Mutating a minibinder against a P-II family nitrogen regulator

The target is a P-II family nitrogen regulator from Acholeplasmataceae.

Target sequence: MKKANAQLIVVICNYDYVDDVMEVAKKVGARGGTIVHGRGTMTKETKKFFGITIQPEKGLLMILANQEQQEKIMKAINDEKGLTTEAHAISFCLPVEDYRGLNL

Starting binder: DDDDVEFLAKLLARVIRKLEEAYQEQAKDVKDKDDEKALEAMKAESQDFVRRFFANILNKKNGNDDDDDGYQFEVKNYDDNGDIVIKVRQ

The two are predicted to dock like this:
């Protein structure tokens, strides 16, 4: 059904900020999500982006949202926790065929 | 299952492309040479994290140990209301 077209928002950010990013998403309508913790291959960061050290420990957030909410959630995350912040959050979405366990 | 492996490989390729596009759009105004180098490192780190996440999924399906190169993945439901099942459109 076109009105129920769901999107899976995927956010990658510095692990220490996954809860902050999730709270930003919830402020604009997200019902919750799944958090995955891991790290990349850099043993120690020696580089900074806008003066903020690139962290090796990452979080991945998966947030199920309807099409109306998806743009608002991604914009809020980018505006408040984007690449120029300590969270270094980056996001995209994937179209969803079906889901269960959450009412959108 | 060979269909599951093919699906995950195609999904990984799509996720890597989506990350590249997201970085290009959200960092298109970066001009400082040091920031440009750092952006490439950040992008590579995020893409590597995703590749290792997918490799971990494949290792668990094949019954391998979770002994990967320093990665530990902990999946937590935000609301603790049980699992959310999502089928991504092919």
């Amino acid at each position: 059904m076109k009105k129920a077209n769901a999107q899976l928002i995927v956010v990658i950010c510095n692990y220490d900020y996954v809860d902050d990013v999730m709270e930003v998403a919830k402020k604009v309508g997200a019902r919750g999500g799944t958090i995955v913790h891991g790290r990349g291959t850099m043993t120690k960061e020696t580089k900074k982006f806008f003066g903020i050290t690139i962290q090796p420990e990452k979080g991945l957030l998966m947030i199920l949202a309807n099409q109306e909410q998806q743009e608002k959630i991604m914009k809020a995350i980018n505006d408040e926790k984007g690449l120029t912040t300590e969270a270094h959050a980056i996001s995209f979405c994937l179209p969803v065929e079906d889901y269960r366990g959450l009412n959108l | 299952d060979d269909d599951d492996v093919e699906f995950l490989a195609k999904l990984l390729a799509r996720v890597i492309r989506k990350l590249e596009e997201a970085y290009q759009e959200q960092a298109k105004d970066v001009k400082d040479k040091d920031d440009e180098k750092a952006l490439e490192a950040m992008k590579a780190e995020s893409q590597d994290f995703v590749r290792r996440f997918f490799a971990n999924i494949l290792n668990k399906k094949n019954g391998n140990d979770d002994d990967d190169d320093g990665y530990q993945f902990e999946v937590k439901n935000y609301d603790d209301n049980g699992d959310i099942v999502i089928k991504v459109r092919q």

All structures and binding outcomes here are computed predictions, not experimental measurements.

When you put Glu45 to Tyr, Lys76 to Gln and Tyr78 to Asn into the starting binder, predicted affinity falls sharply. Tyr45, in helix 2, gains contacts, but strand 1 loses its backbone hydrogen bond from position 76 to target Ile35. Loop residue Asn78 gives up the tyrosine's packing against target Met22 and Lys26, and the binder shifts. The start remains the template, meaning the best design so far, on which each trial builds.

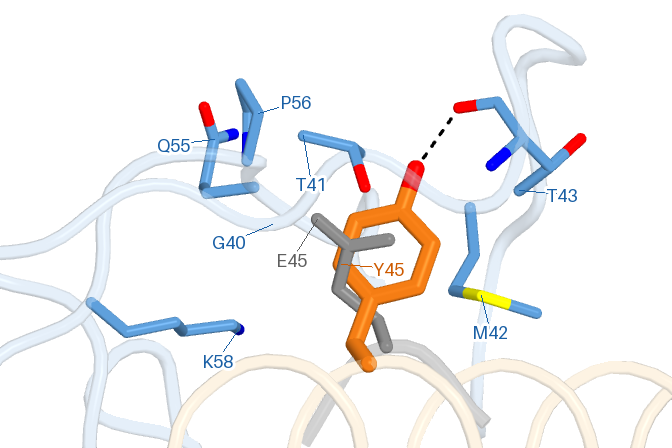
Glu45 to Tyr near target Met42, Pro56 and Lys58, with the old side chain gray, the new one orange and target residues blue. Here and below, any dashes link polar atoms that lie close in one sampled model; some don't hold up in repeat predictions, and the text doesn't count them.

Combining Leu11 to Tyr, Tyr23 to Lys and Asn77 to Asp is predicted to be very unfavorable for binding. No reliable bound structure emerges. Leu11 and Asn77 only graze the target, whereas Tyr23, in helix 1, lies against target Leu83 and Ile90, a greasy surface that probably suits a charged lysine poorly.

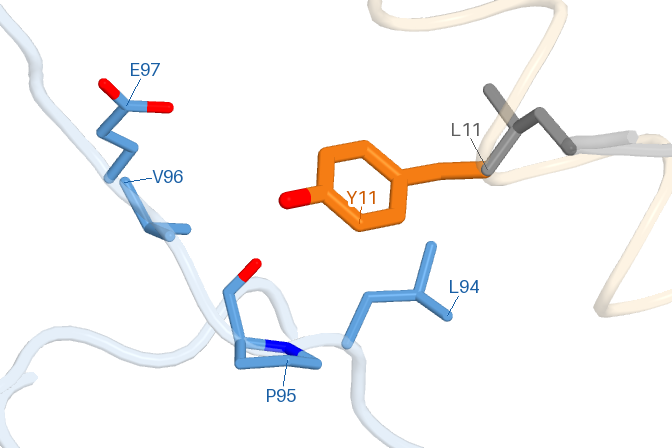
Leu11 to Tyr, overlaid on the template's pose, near target Leu94, Pro95 and Val96.

The variant with Tyr23 to Thr, Glu74 to Phe and Ile86 to Leu is a much weaker predicted binder than the template. Phe74 gains a backbone hydrogen bond to target His37, but the short Thr23 hardly reaches target Ile90. In strand 2, Leu86 loses target Leu64 and Val96 as the binder shifts, so shape may matter there as well as hydrophobicity.

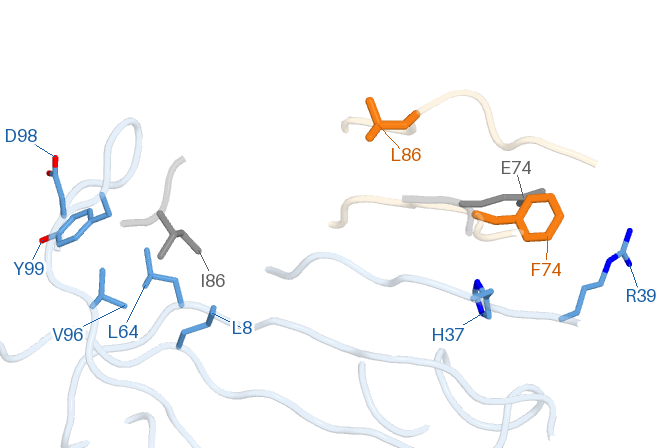
Glu74 to Phe and Ile86 to Leu, with target His37, Arg39, Leu64 and Val96.

With Glu45 to Gln, Phe53 to Tyr and Glu74 to Ser, the variant outperforms the template in modelled binding. In helix 2, the neutral Gln45 rests against target Lys58 instead of target Met42, while Tyr53 keeps an aromatic ring on target Val36. Ser74 stays peripheral. No single mutation can be credited, and all three enter the template.

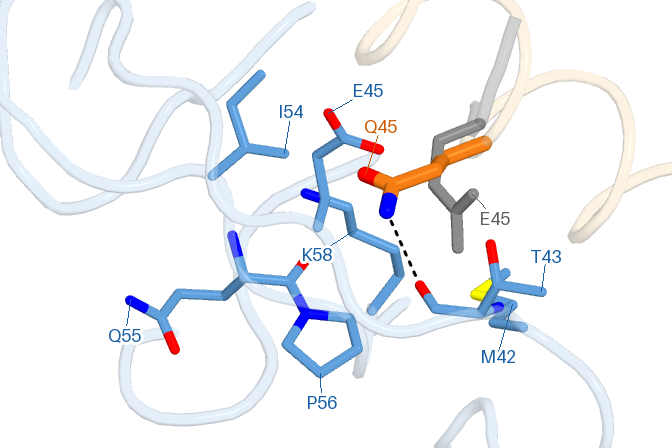
Glu45 to Gln among target Met42, Gln55 and Lys58.

Carrying Asp34 to Glu, Phe49 to Leu and Lys76 to Glu, the binder is expected to bind worse than the template. Its smaller Leu49, in helix 2, keeps target Ile12, Gly38 and Lys58 but drops Gly59 and Leu60. Position 76 loses its backbone bond, which in this template goes to target Gly33, and the binder moves. Position 34 has little contact either way.

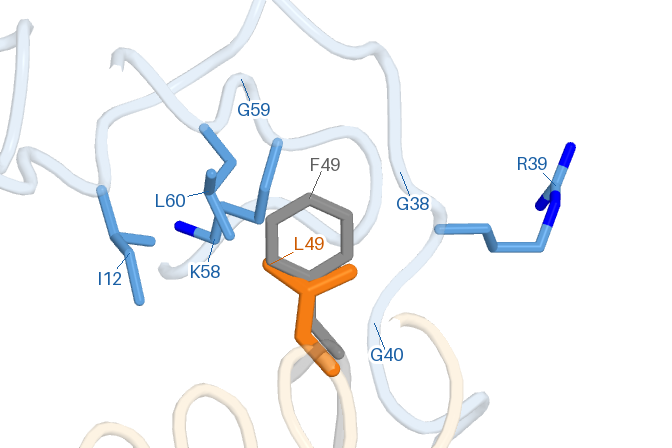
Binder Phe49 to Leu beside target Ile12, Gly38 and Leu60.

As for Ala27 to Tyr, Asp48 to Ile and Asp67 to Tyr, predicted binding suffers badly. Ile48, in helix 2, leans on target Thr41, but neither tyrosine finds a lasting partner. The binder repositions and its Tyr78 loses target Met22, Lys26 and Arg31, an indirect cost that the local contacts do not explain.

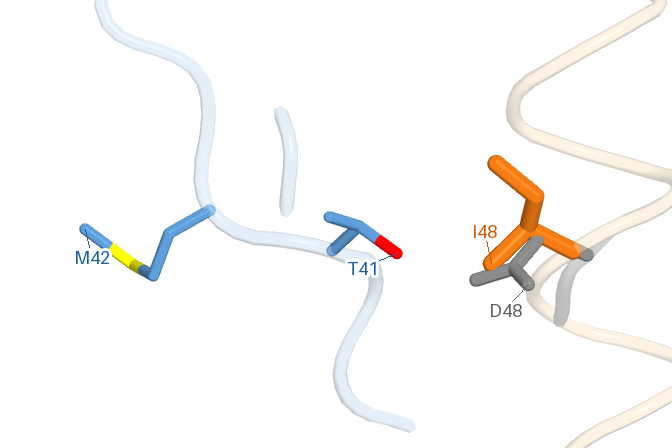
Asp48 to Ile next to target Thr41 and Met42.

When you introduce Leu39 to Glu, Asp48 to Leu and Lys76 to Met, computed affinity drops steeply. The complex cannot be placed with confidence. In the template, Leu39 in helix 2 touches the ring of target Phe49, where a carboxylate would probably be costly to bury, though the other mutations may contribute.

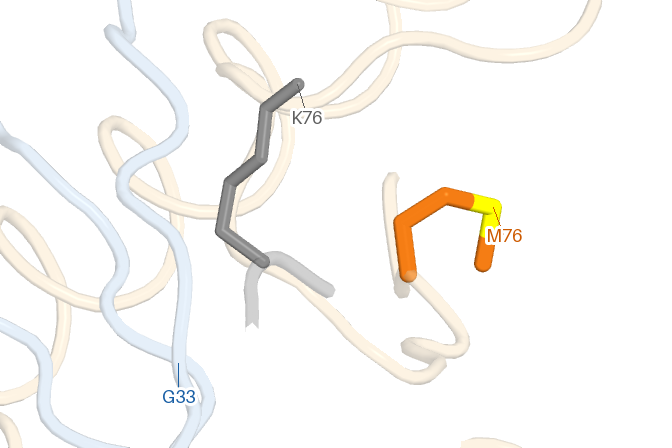
Lys76 to Met, overlaid on the template's pose, beside target Gly33.

Together, Val15 to Thr, Tyr23 to Leu and Ile86 to Arg are strongly unfavorable for predicted binding. Thr15 still meets target Phe92, while Leu23 keeps target Ile90 but loses Leu83. Arg86 leaves target Leu64 and Val96, a nonpolar patch unlikely to welcome a charge, and the binder settles differently.

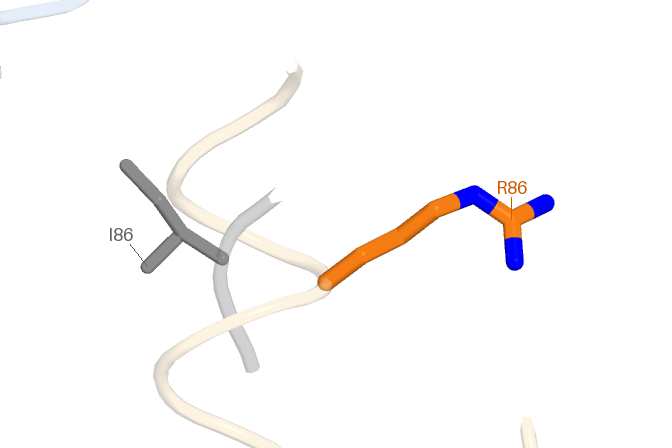
Ile86 to Arg, with the template overlaid on the variant's pose.

The Tyr23 to Leu, Asp35 to Pro and Lys76 to Asn variant is modelled as a far weaker binder than the template. It has no dependable bound arrangement. The template's Asp35, in helix 2, contacts target Phe49 and Phe50 and hydrogen bonds to the latter's backbone. Proline has no polar side chain to offer, which may compound the changes at 23 and 76.

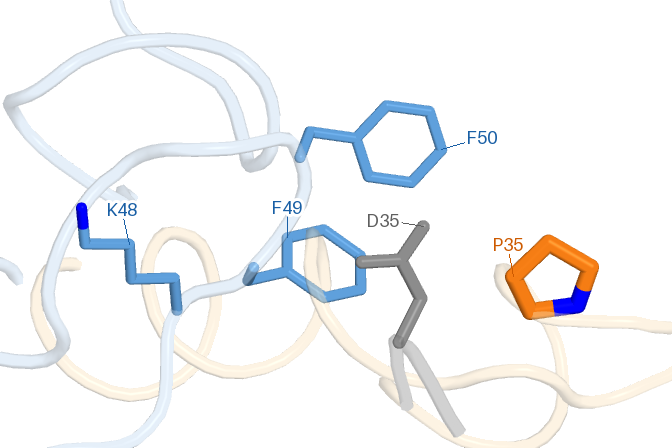
Asp35 to Pro, overlaid on the template's pose, by target Lys48, Phe49 and Phe50.

With Lys37 to Ala, Met42 to Leu and Phe49 to Leu, all in helix 2, predicted binding underperforms the template. Leu42 preserves methionine's contacts with target Phe49, Ile54 and His88. However, Ala37 only brushes target Lys47, Leu49 retains just target Ile12 and Gly38, and binder Ser46 loses target Ile12. Thinner packing along the helix is a plausible cause.

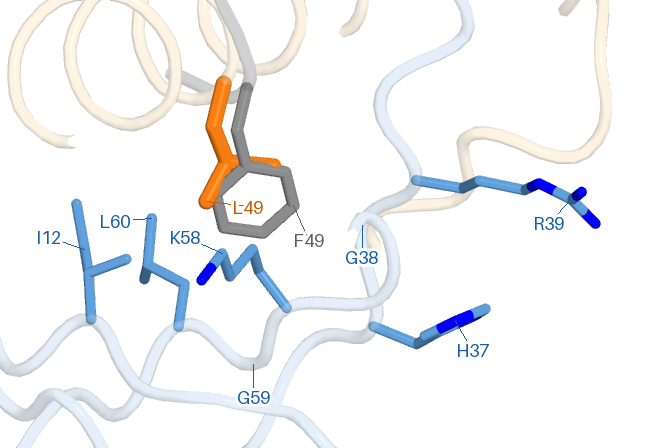
Binder Phe49 to Leu near target Ile12, Gly38 and Lys58.

Carrying Met42 to Leu, Phe49 to Leu and Asp79 to Ile, the binder is predicted to bind less well than the template. Leu42 again keeps its partners and Leu49 again covers less surface. In the loop between the strands, Ile79 trades a salt bridge with target Arg31 for packing against target Arg31, Gly32 and Leu102, possibly a poor exchange.

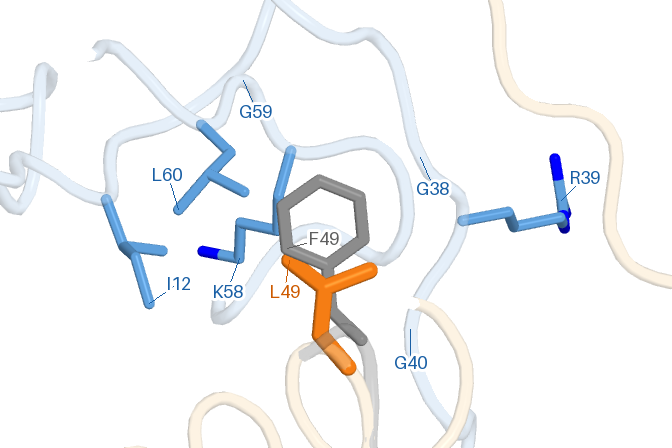
Binder Phe49 to Leu with target Gly38, Lys58 and Leu60.

In the case of Ala22 to Pro, Gln45 to Arg and Lys76 to Asp, modelled binding suffers greatly. With no trustworthy complex, any explanation is tentative. Proline may distort helix 1 where Ala22 meets target Ile90, and Arg45 would bring positive charge to a position that touches target Lys58.

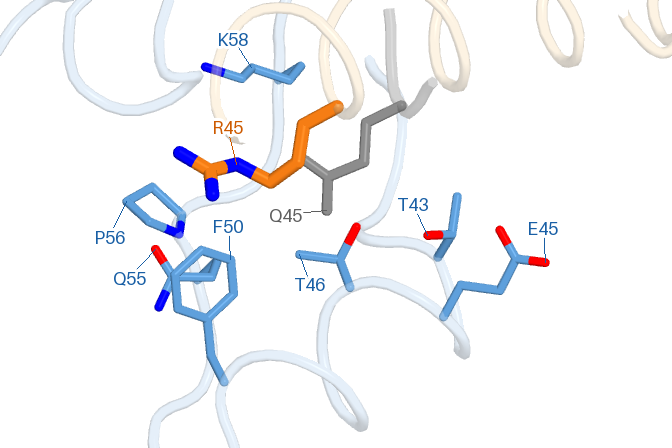
Gln45 to Arg near target Gln55, Pro56 and Lys58.

When you put in Gln26 to Ser, Arg52 to His and Arg89 to Met, predicted affinity falls. Ser26, in helix 1, scarcely reaches target Ile90, and His52, in helix 2, loses the hydrogen bond to target Thr41, perhaps because both are shorter. Near the binder's C terminus, Met89 gives up arginine's hydrogen bonds to the backbone of target Pro95 and Val96.

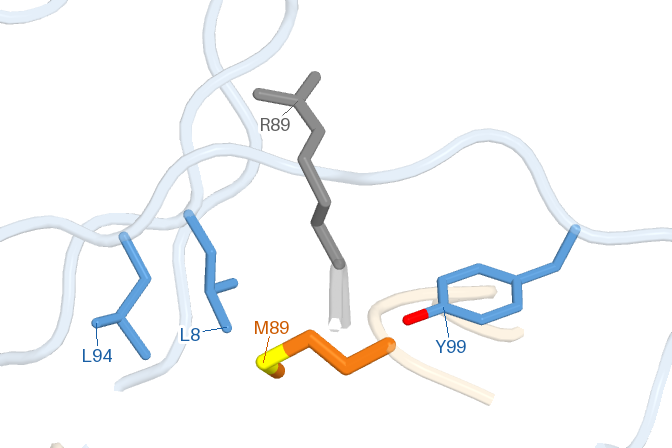
Arg89 to Met, with the template overlaid on the variant's pose, near target Leu8, Leu94 and Tyr99.

The set of Phe49 to Leu, Tyr71 to Ile and Val85 to Asn is favorable for predicted binding. Leu49 again lets go of target Gly59 and Leu60, but now binder Tyr53 picks up Leu60, and binder Arg52 bonds to the backbone of target Arg39. Loop position 71 has no stable contact before or after, and Asn85 keeps strand 2's backbone bond to target Arg100. Since Leu49 also appears in weaker variants, its value probably depends on the accompanying mutations. All three join the template.

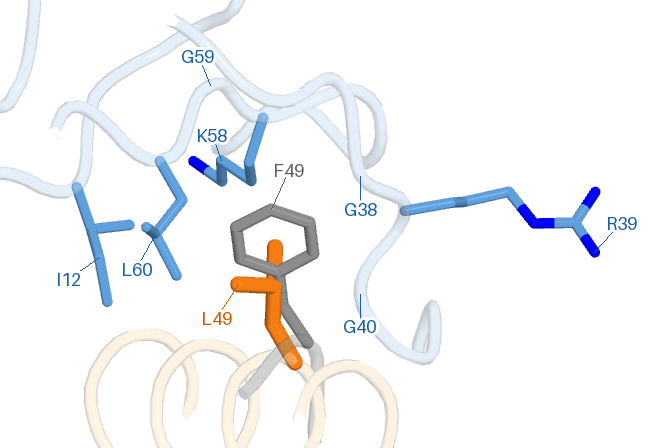
Binder Phe49 to Leu among target Ile12, Gly38, Lys58 and Leu60.

The variant with Val15 to Thr, Ala38 to Ile and Asn85 to Asp is a weaker predicted binder than this template. In helix 1, the more polar Thr15 holds target Phe92 but loses Leu94. Ile38 adds target Ile54, yet its bulk may displace binder Asp35, which loses target Phe49 and Phe50. Asp85 keeps its backbone bond.

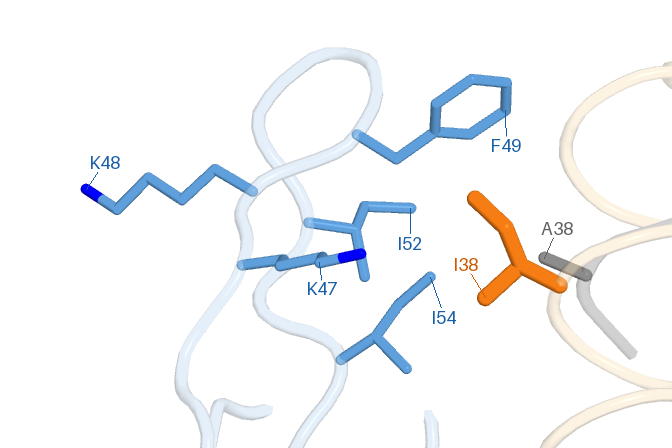
Ala38 to Ile beside target Phe49 and Ile54.

With Gln26 to Phe, Met42 to Ala and Val75 to Ile, computed binding falls short of the template's. Phe26 leaves target Ile90 for a patch including target Phe49 and Phe50, and Ile75, in strand 1, adds target Leu64. The small Ala42 loses target Phe49 and His88, while binder Leu19, Tyr23 and Val30 each lose a partner. The added bulk apparently does not make up for this.

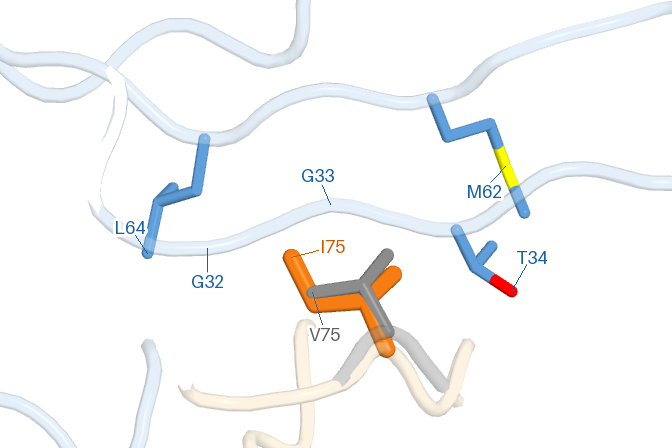
Val75 to Ile near target Thr34, Met62 and Leu64.

Carrying Phe73 to Tyr, Lys76 to Val and Asn77 to Gln, all in strand 1, the binder is expected to bind far worse than the template. Tyr73 moves from target Met62 to Val36, and Gln77 loses the hydrogen bond to target Gly101. Helix 1 also sheds contacts. Val76 retains the backbone bond to target Gly33, so that bond alone seems insufficient.

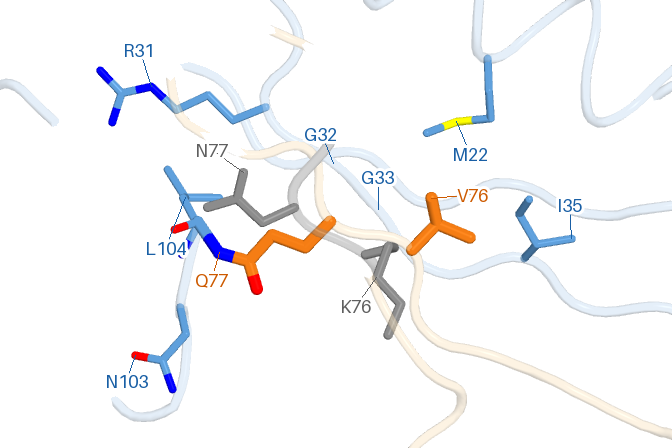
Lys76 to Val and Asn77 to Gln, with the template overlaid on the variant's pose, near target Arg31, Gly33 and Ile35.

As for Ala41 to Arg, Gln45 to Asn and Arg89 to Leu, predicted binding suffers severely. Arg41, in helix 2, forms a salt bridge with target Glu45 but sits near the like charge of target Lys47. The shorter Asn45 loses hydrogen bonds that glutamine makes in this template to target Gln55 and Lys58. Leu89 only skims target Pro95 through Glu97, without arginine's hydrogen bonds.

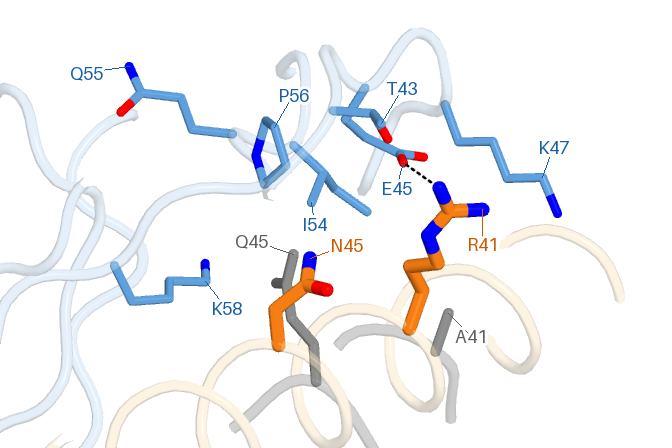
Gln45 to Asn and Ala41 to Arg, with target Glu45, Lys47, Gln55 and Lys58.

When you introduce Lys18 to Val, Val50 to Tyr and Tyr78 to Gln, modelled affinity falls a long way. No convincing complex results. In helix 1, valine may be too short to span target Phe92 and Leu94 as Lys18 does. Tyr50 could crowd target Ile12, and Gln78 lacks a ring to lay against target Met22 and Lys26.

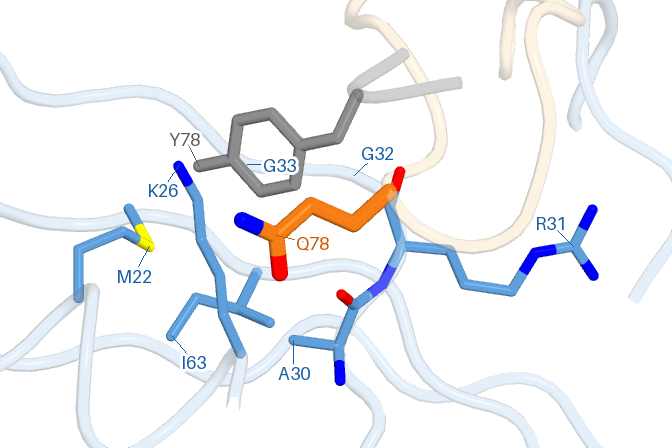
Tyr78 to Gln, overlaid on the template's pose, near target Met22, Lys26 and Arg31.

The best predicted binder overall carries Glu45 to Gln, Phe49 to Leu, Phe53 to Tyr, Tyr71 to Ile, Glu74 to Ser and Val85 to Asn.

Final sequence: DDDDVEFLAKLLARVIRKLEEAYQEQAKDVKDKDDEKALEAMKAQSQDLVRRYFANILNKKNGNDDDDDGIQFSVKNYDDNGDINIKVRQ

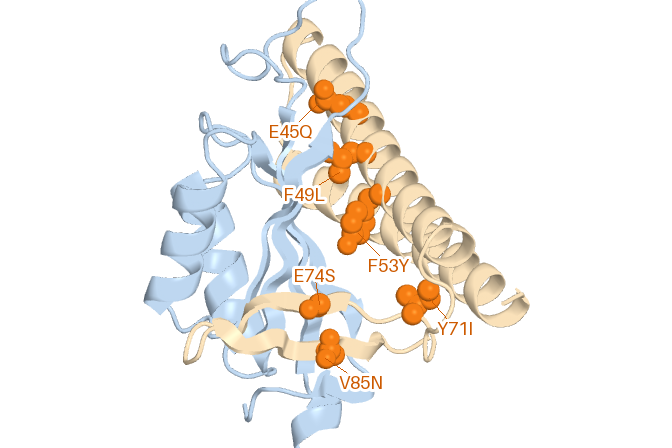
The final complex, with the target pale blue, the binder pale orange and side chains that differ from the start as orange spheres.

Because the mutations come in groups, preferences at single positions are inferences. In helix 1, the predictions favor nonpolar surface from Val15, Leu19, Ala22, Tyr23 and the long chain of Lys18, covering target Leu83, Ile90, Phe92 and Leu94. In helix 2, they favor Asp35, a small Ala38 and hydrophobic residues at 39 and 42 around target Phe49. Further along, Gln45 has the reach to bond with target Lys58, Leu49 and Tyr53 share the neighboring hydrophobic patch, and the polar Asp48 and Arg52 hold target Thr41.

In and around the strands, the predictions favor backbone pairing through binder positions 76, 78, 85, 87 and 89, with an aromatic Tyr78, an acidic Asp79 facing target Arg31, and Ile86 against target Leu64 and Val96. Every variant that replaces binder Tyr23, Lys76, Tyr78, Ile86 or Arg89 is predicted to bind worse, so those are best kept. The predictions also argue against proline in the contacting helices, new charges on hydrophobic patches, and extra bulk that gains local contacts while loosening the rest of the interface.